# Nanobody mutations against a DUF4440 domain-containing protein

The target is a DUF4440 domain-containing protein from Candidatus Aminicenantes bacterium.

Target sequence: MFRLGPFFLPLSLYLLTSTAHDLERAFLQNNASILARLFNPGAAIQVFLPEPISFSDILTAKQAQVFFERLLAAYPTLEFFIDTTFPFVPSRERWLIRARWSFTDKRQLRQHVVRIHFLVRLVNPNQRGKAGWKIIEMRAEKI

Starting nanobody, numbered sequentially along the chain: DVQLQASGGGSVQAGGSLRLSCVASQNISDLFSVGWYRQVPGSQRERVALIKLFRIEYAGSVEGRFTISRDNAKNSIYLQMNNLKPEDSAVYYCRAPDFGPYWGQGTQVTVSS

Predicted structure:
Amino acid sequence: MFRLGPFFLPLSLYLLTSTAHDLERAFLQNNASILARLFNPGAAIQVFLPEPISFSDILTAKQAQVFFERLLAAYPTLEFFIDTTFPFVPSRERWLIRARWSFTDKRQLRQHVVRIHFLVRLVNPNQRGKAGWKIIEMRAEKI
Amino acid sequence: DVQLQASGGGSVQAGGSLRLSCVASQNISDLFSVGWYRQVPGSQRERVALIKLFRIEYAGSVEGRFTISRDNAKNSIYLQMNNLKPEDSAVYYCRAPDFGPYWGQGTQVTVSS
């Protein structure tokens, strides 16, 4: 049954909202297990983080889980909120989620703020119950 | 805030070897990256060799000639430099970004023809 109201969200956009909430929960709770569900086991994840972390690499899904477990333990979140989501041109199967992340550097006892972008790709778009947005890149910059 | 102290530089003829040492004031076993950088005056610092979470990286110009290693019991990292070339002449720094933004003093390596 079709709904002809002013707005009917495609399944992909509904799933993107769920992915955005999972990102917020993962960072706000410092819970890398939530974040790990957003990794595709068959794909690499590119990571670029500026000072104080200064980490750049291409990670497997398993490596990314270990990385984010250590990251959120060493740099626990103070605030995290998504300020923008938009399609990544030219692909409709790629979306950019932009957030503000502030965190404590536990070693230096200092606070930092970065703008962080998650490039996500829709995986299994034609398989009901298996479709989901997966992270292919995480890139942050100092504000 | 010197948290990594580099030493072991000096002068050597081309083809020679040197071993650099870097002693940390804190535990280095869980760092995201730690390693060696170098700078020739008037240029940006460049990566030489890093121990990262999941691998060791070398600059292409030193791969096969330089070996980075770590001794967690001594909180130290080392750079074994073999078959040195005049273009390896630089000030060498050790750094772990997790310890902060400061580079500290480096150690001079000079390779003569």

All structures and binding outcomes here are computed predictions, not measurements.

## Step 1: Leu53Met

The Leu53Met variant is examined for binding, and the prediction is a gain over the parent sequence. In the binder's CDR2, Leu53 rests against target Phe55 and the helix residues Phe67 and Arg70. Methionine keeps these partners and adds target Val66, although binder Phe32 loses touch with target Phe55. A longer, unbranched hydrophobic side chain probably follows the helix surface more closely. Met53 is carried forward.

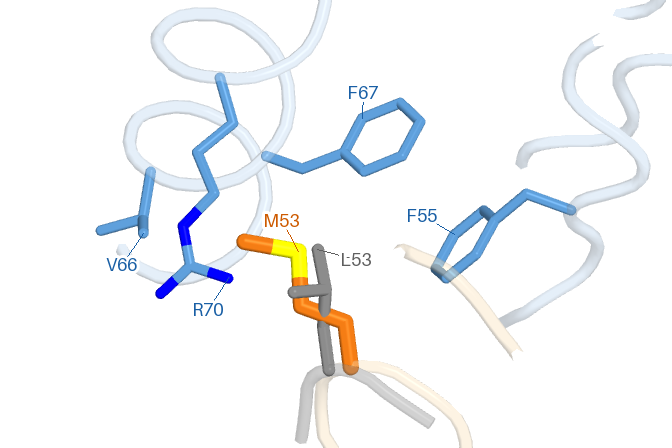
Leu53Met beside target Phe55, Val66, Phe67 and Arg70, with the old side chain gray, the new one orange and target residues blue. Here and below, any dashes link polar atoms that lie close in one sampled model; only those that persist from model to model count as bonds in the text.

## Step 2: Phe54Leu

Phe54Leu versus the parent sequence: far weaker predicted binding. Binder Phe54, in CDR2, covers target Leu59 on a strand and Gln63, Val66 and Phe67 on the helix. With leucine there, the nanobody cannot be placed reliably on the target. Hydrophobicity alone appears insufficient, and the broad aromatic ring may be needed to span this patch. Phe54 stays.

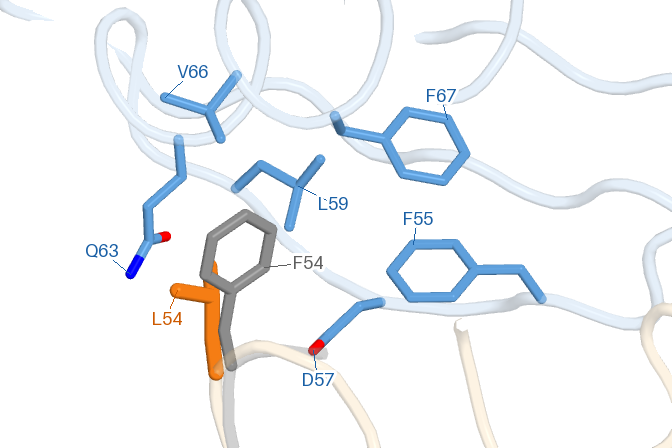
Phe54Leu laid onto the parent's pose, near target Leu59, Gln63, Val66 and Phe67.

## Step 3: Phe32Pro/Gly100Arg

Against the target, Phe32Pro/Gly100Arg is predicted to perform far worse than the parent sequence. Binder Phe32, in CDR1, nestles among target Phe67, Arg70, Leu71 and Tyr75, while Gly100, in CDR3, only grazes target Gln108. The variant has no dependable binding geometry. Proline removes the aromatic ring and constrains the backbone, and arginine adds bulk and charge where there was no side chain. Either could be responsible, and neither is kept.

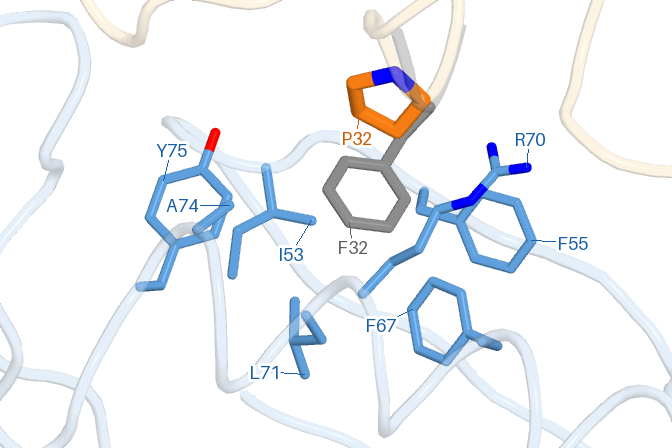
Phe32Pro laid onto the parent's pose, among target Phe55, Phe67, Arg70, Leu71 and Tyr75.

## Step 4: Leu31Val/Asp98Glu

According to the prediction, Leu31Val/Asp98Glu binds better than the parent sequence. Binder position 31, in CDR1, remains peripheral: leucine brushes target Arg107, and valine brushes both Arg70 and Arg107. In CDR3, Asp98 hydrogen-bonds to target Tyr75. Glutamate keeps that bond, lies against target Ile53 and adds a hydrogen bond from its backbone to target Gln108. Binder Phe32 also gains target Ile53 and recovers Phe55.

Glutamate's extra methylene plausibly supplies packing while keeping a carboxylate within reach of the tyrosine, but the gain belongs to the pair. Both mutations join the parent sequence.

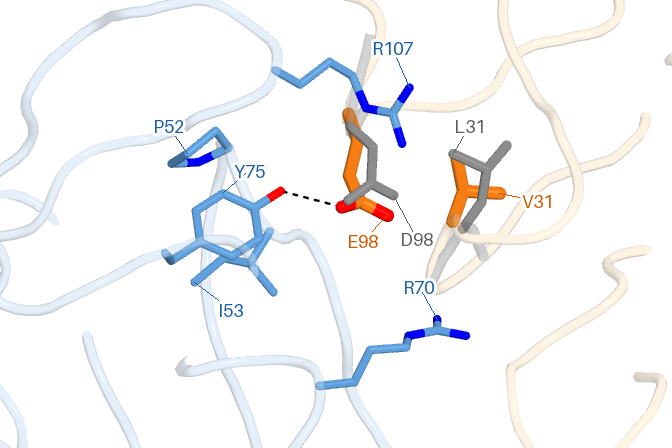
Asp98Glu and Leu31Val with target Ile53, Arg70, Tyr75 and Arg107.

## Step 5: Val31Asp/Arg55Lys

For Val31Asp/Arg55Lys, the computed result is a large loss relative to the parent sequence. Binder Val31 sits at the fringe of target Arg70 and Arg107, and Arg55, in CDR2, leans on target Asp57 and forms a salt bridge with it. The charges look compatible after mutation, yet no convincing complex emerges. Lysine may not reproduce arginine's flat, multi-point contact, or aspartate may disturb CDR1. The pair is dropped.

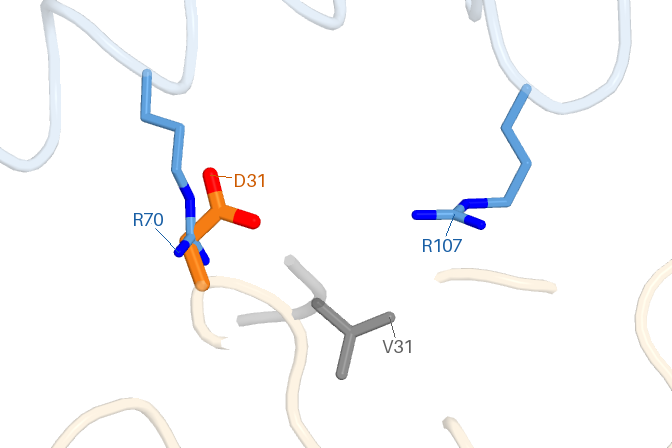
Val31Asp laid onto the parent's pose, near target Arg70 and Arg107.

## Step 6: Phe54Asp/Phe99Asn

Phe54Asp/Phe99Asn compared with the parent sequence: much weaker in the model. Binder Phe54 loses its ring to a carboxylate, a poor match for target Leu59, Val66 and Phe67. In CDR3, Phe99 lies along target Arg107, and its backbone hydrogen-bonds to target Gln108. The variant's placement is uncertain. Removing both aromatic surfaces probably costs too much packing, though their shares cannot be separated. Both phenylalanines stay.

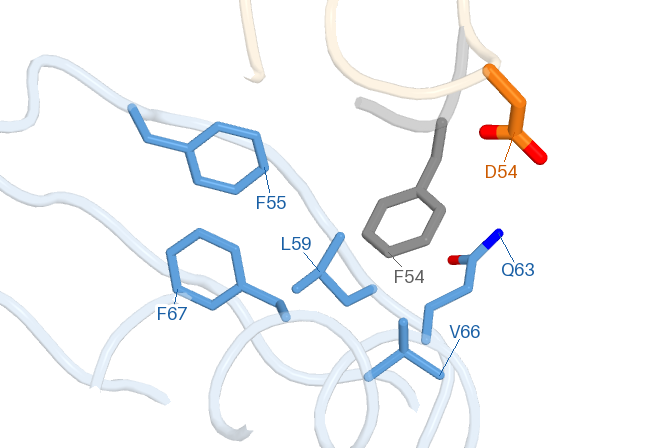
Phe54Asp laid onto the parent's pose, facing target Leu59, Gln63, Val66 and Phe67.

## Step 7: Gly100Asn

The Gly100Asn variant is expected to perform worse against the target than the parent sequence. Like glycine, asparagine at binder position 100 makes only glancing contact with target Gln108. The changes lie elsewhere: binder Glu98 gains a salt bridge with target Arg107, while binder Gln26 loses its hydrogen bond to that arginine. Glycine may permit a more suitable loop shape, but the contacts do not settle the cause. Gly100 is retained.

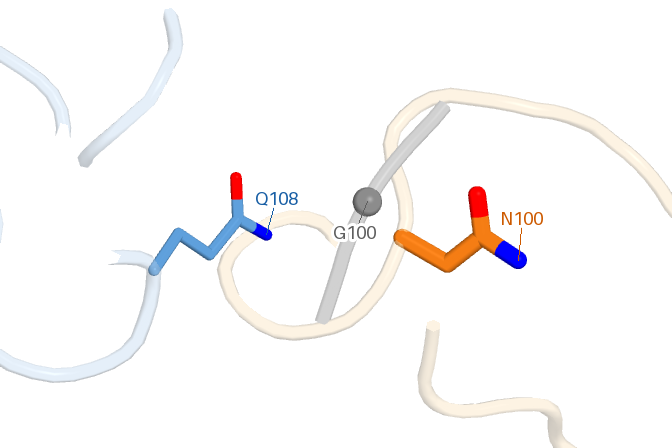
Gly100Asn beside target Gln108.

## Step 8: Phe54Ile/Pro97Thr

The prediction has Phe54Ile/Pro97Thr binding far worse than the parent sequence. Binder Phe54 spans the patch from target Leu59 to Phe67, and Pro97, in CDR3, sits against target Ser54. The model finds no trustworthy arrangement for the variant. Isoleucine, like leucine, may cover too little of the patch, and threonine gives up proline's backbone rigidity. Neither is adopted.

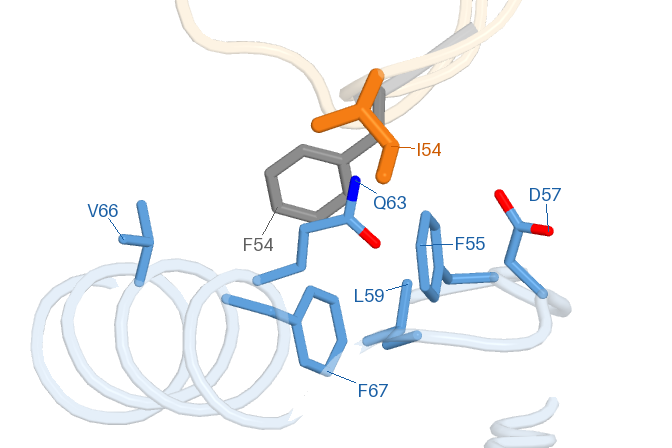
Phe54Ile laid onto the parent's pose, near target Leu59, Gln63, Val66 and Phe67.

## Step 9: Glu98Arg

When Glu98Arg is assessed for binding, the prediction is a steep loss against the parent sequence. Binder Glu98 engages target Ile53, Tyr75 and Gln108, whereas the arginine variant has no well-defined bound position. Arginine removes the acceptor for the tyrosine's hydroxyl and brings a larger, positive group near target Arg107. Since aspartate and glutamate both support a modelled complex, this site seems to prefer an acid. Glu98 remains.

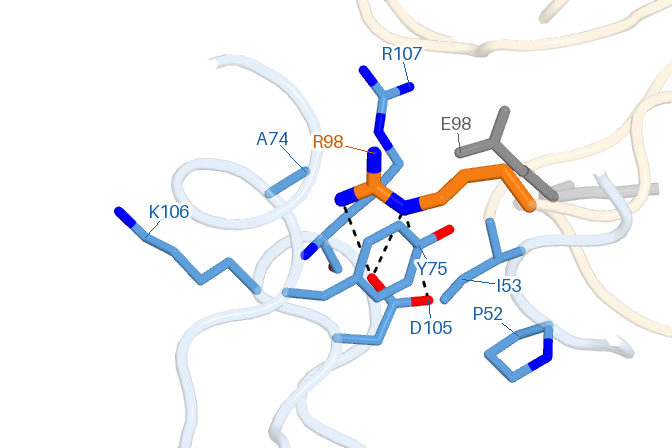
Glu98Arg with target Ile53, Tyr75, Lys106 and Arg107.

## Step 10: Val31Leu/Phe99Arg

Val31Leu/Phe99Arg set against the parent sequence: far weaker by prediction. Binder Leu31 skims target Arg70 and Arg107 just as valine does. Binder Arg99 still touches target Arg107, but it puts two positive charges close together and lacks Phe99's backbone hydrogen bond to target Gln108. Binder Gln26 also loses its bond to Arg107. Replacing a likely cation–π contact with repulsion is a plausible explanation, although neither mutation is tested alone. Both are discarded.

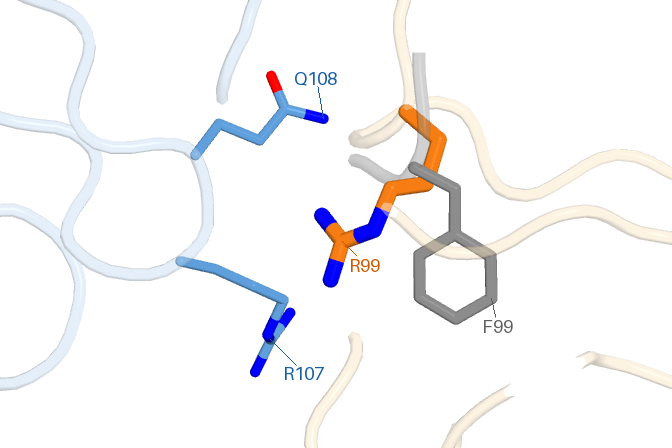
Phe99Arg beside target Arg107 and Gln108.

## Step 11: Ser29Ala

Against the target, Ser29Ala is predicted to perform about on par with the parent sequence. Serine and alanine at this CDR1 position both make only marginal contact with target Arg70, so the binder's hydroxyl appears to contribute little. The parent sequence keeps Ser29.

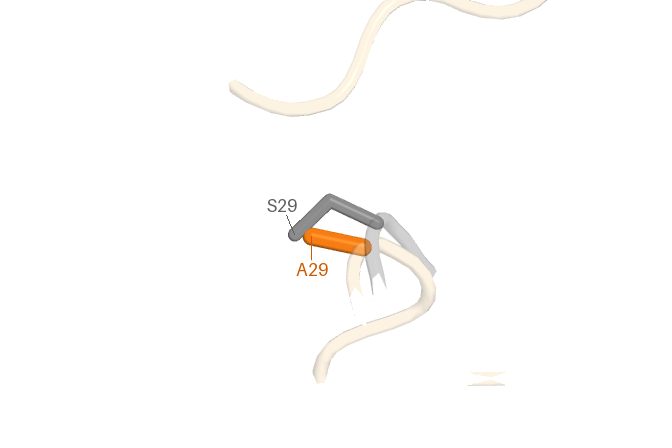
Ser29Ala, with no target residue close enough to be drawn.

## Step 12: Phe54Leu/Pro97Ala

According to the model, Phe54Leu/Pro97Ala binds much worse than the parent sequence. The mutations shrink the binder side chains that meet the target's Leu59–Phe67 patch and Ser54, and the resulting complex is unreliable. Phe54Leu alone has the same effect on the earlier parent in step 2, so this says little about alanine at 97. Neither mutation is carried forward.

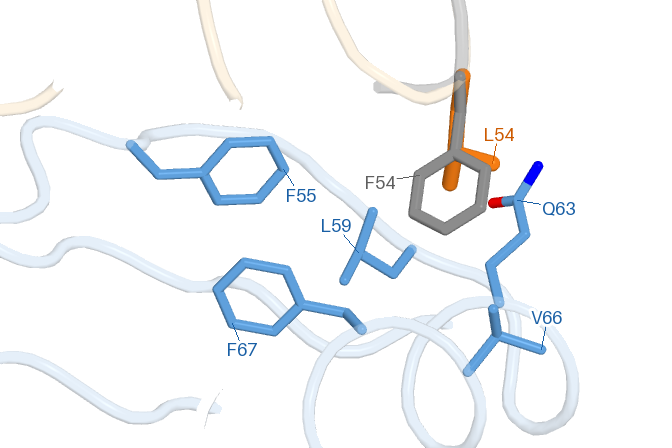
Phe54Leu laid onto the parent's pose, facing target Phe55, Leu59, Val66 and Phe67.

## Step 13: Phe32Asp

Binding is computed for Phe32Asp, and the result is a large drop from the parent sequence. Binder Phe32 occupies a mostly nonpolar site formed by target Ile53, Phe55, Phe67, Arg70, Leu71 and Tyr75. With aspartate, no credible binding mode is found. A short, charged side chain would leave the site underfilled and be costly to bury, and nearby Arg70 apparently cannot compensate. Phe32 stays.

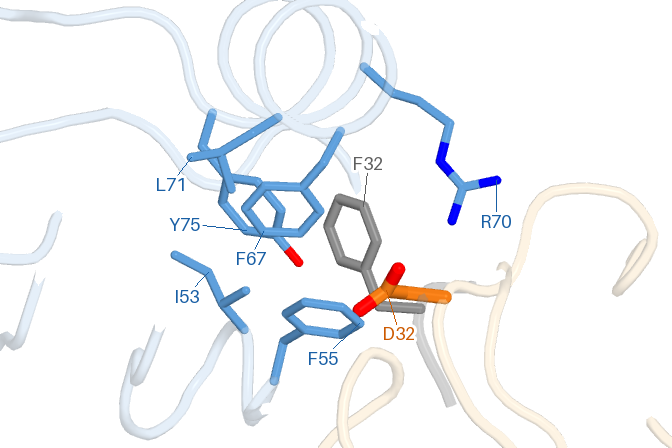
Phe32Asp laid onto the parent's pose, among target Ile53, Phe55, Phe67, Arg70, Leu71 and Tyr75.

## Step 14: Asp30Val/Pro97Asp

Asp30Val/Pro97Asp versus the parent sequence: much weaker expected binding. Binder Asp30, in CDR1, hydrogen-bonds through its backbone to target Arg70, and Pro97 rests on target Ser54. The variant's position on the target is unresolved. Valine could in principle keep a backbone bond, but it removes a negative charge near the arginine, while aspartate at 97 may loosen CDR3. The cause remains open, and the pair is set aside.

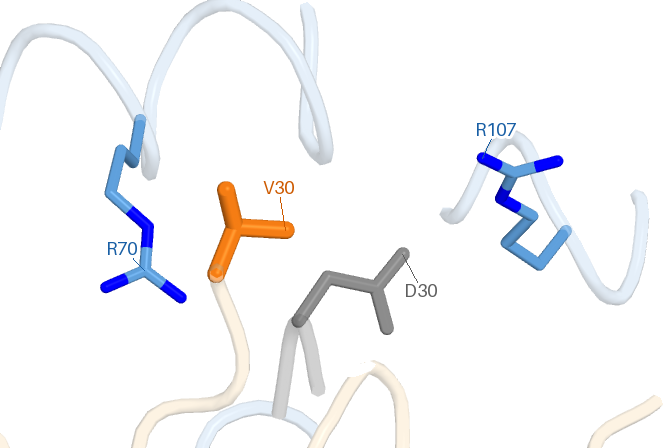
Asp30Val near target Arg70 and Arg107.

## Step 15: Phe32Tyr/Phe54Leu

In the prediction, Phe32Tyr/Phe54Leu performs far worse against the target than the parent sequence. Tyrosine adds a hydroxyl to the binder ring lodged among target Phe55, Phe67 and Leu71, and leucine again replaces the ring over target Leu59 and Val66. The nanobody cannot be positioned with any certainty. Phe54Leu could account for this by itself, so tolerance for Tyr32 is unknown. Neither is kept.

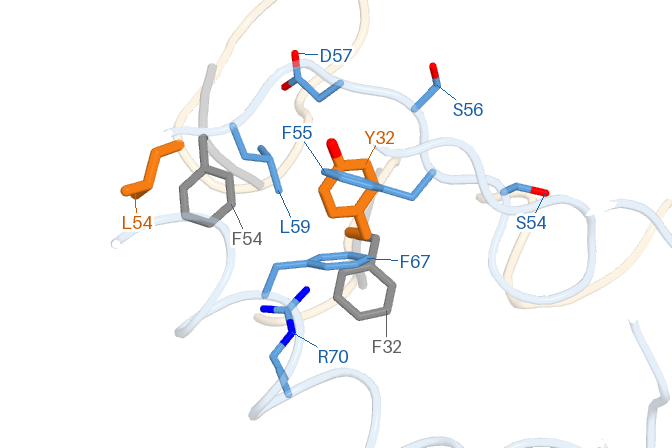
Phe32Tyr/Phe54Leu laid onto the parent's pose, with target Phe55, Leu59, Phe67 and Arg70.

## The resulting design

The best design is the parent sequence from step 4, carrying Leu31Val/Leu53Met/Asp98Glu. It is predicted to bind far better than the starting nanobody, and its interface is modelled with confidence.

Final sequence: DVQLQASGGGSVQAGGSLRLSCVASQNISDVFSVGWYRQVPGSQRERVALIKMFRIEYAGSVEGRFTISRDNAKNSIYLQMNNLKPEDSAVYYCRAPEFGPYWGQGTQVTVSS

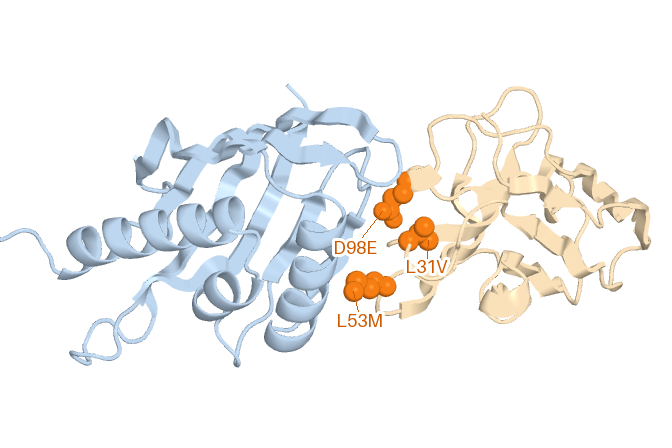
The whole final complex, with the target pale blue, the binder pale orange and the side chains that differ from the start as orange spheres.

## What this target wants from a binder

The predictions favor a hydrophobic core against the target's helix and neighboring strand. They support phenylalanine at binder position 32, in the site around target Phe55, Phe67, Leu71 and Tyr75, and at position 54, over target Leu59, Val66 and Phe67. Methionine is preferred to leucine at binder position 53.

At the target's loops, the predictions favor an acid at binder position 98 facing Tyr75, with glutamate's advantage seen only alongside Val31. They also favor Gly100 and, less directly, Phe99 against target Arg107. Binder Arg55 and Pro97 are worth keeping, though each is changed only in combination. The modelled rim also includes binder Gln26 with target Arg107, Asp30 with target Arg70, Lys52 with the backbone of target Ser56, and Arg95 with target Glu51. Binder position 29 accepts serine or alanine.

The predictions argue against smaller, nonaromatic side chains at binder position 54, a buried acid at 32, and positive charge at 98 or, probably, 99, near target Arg107.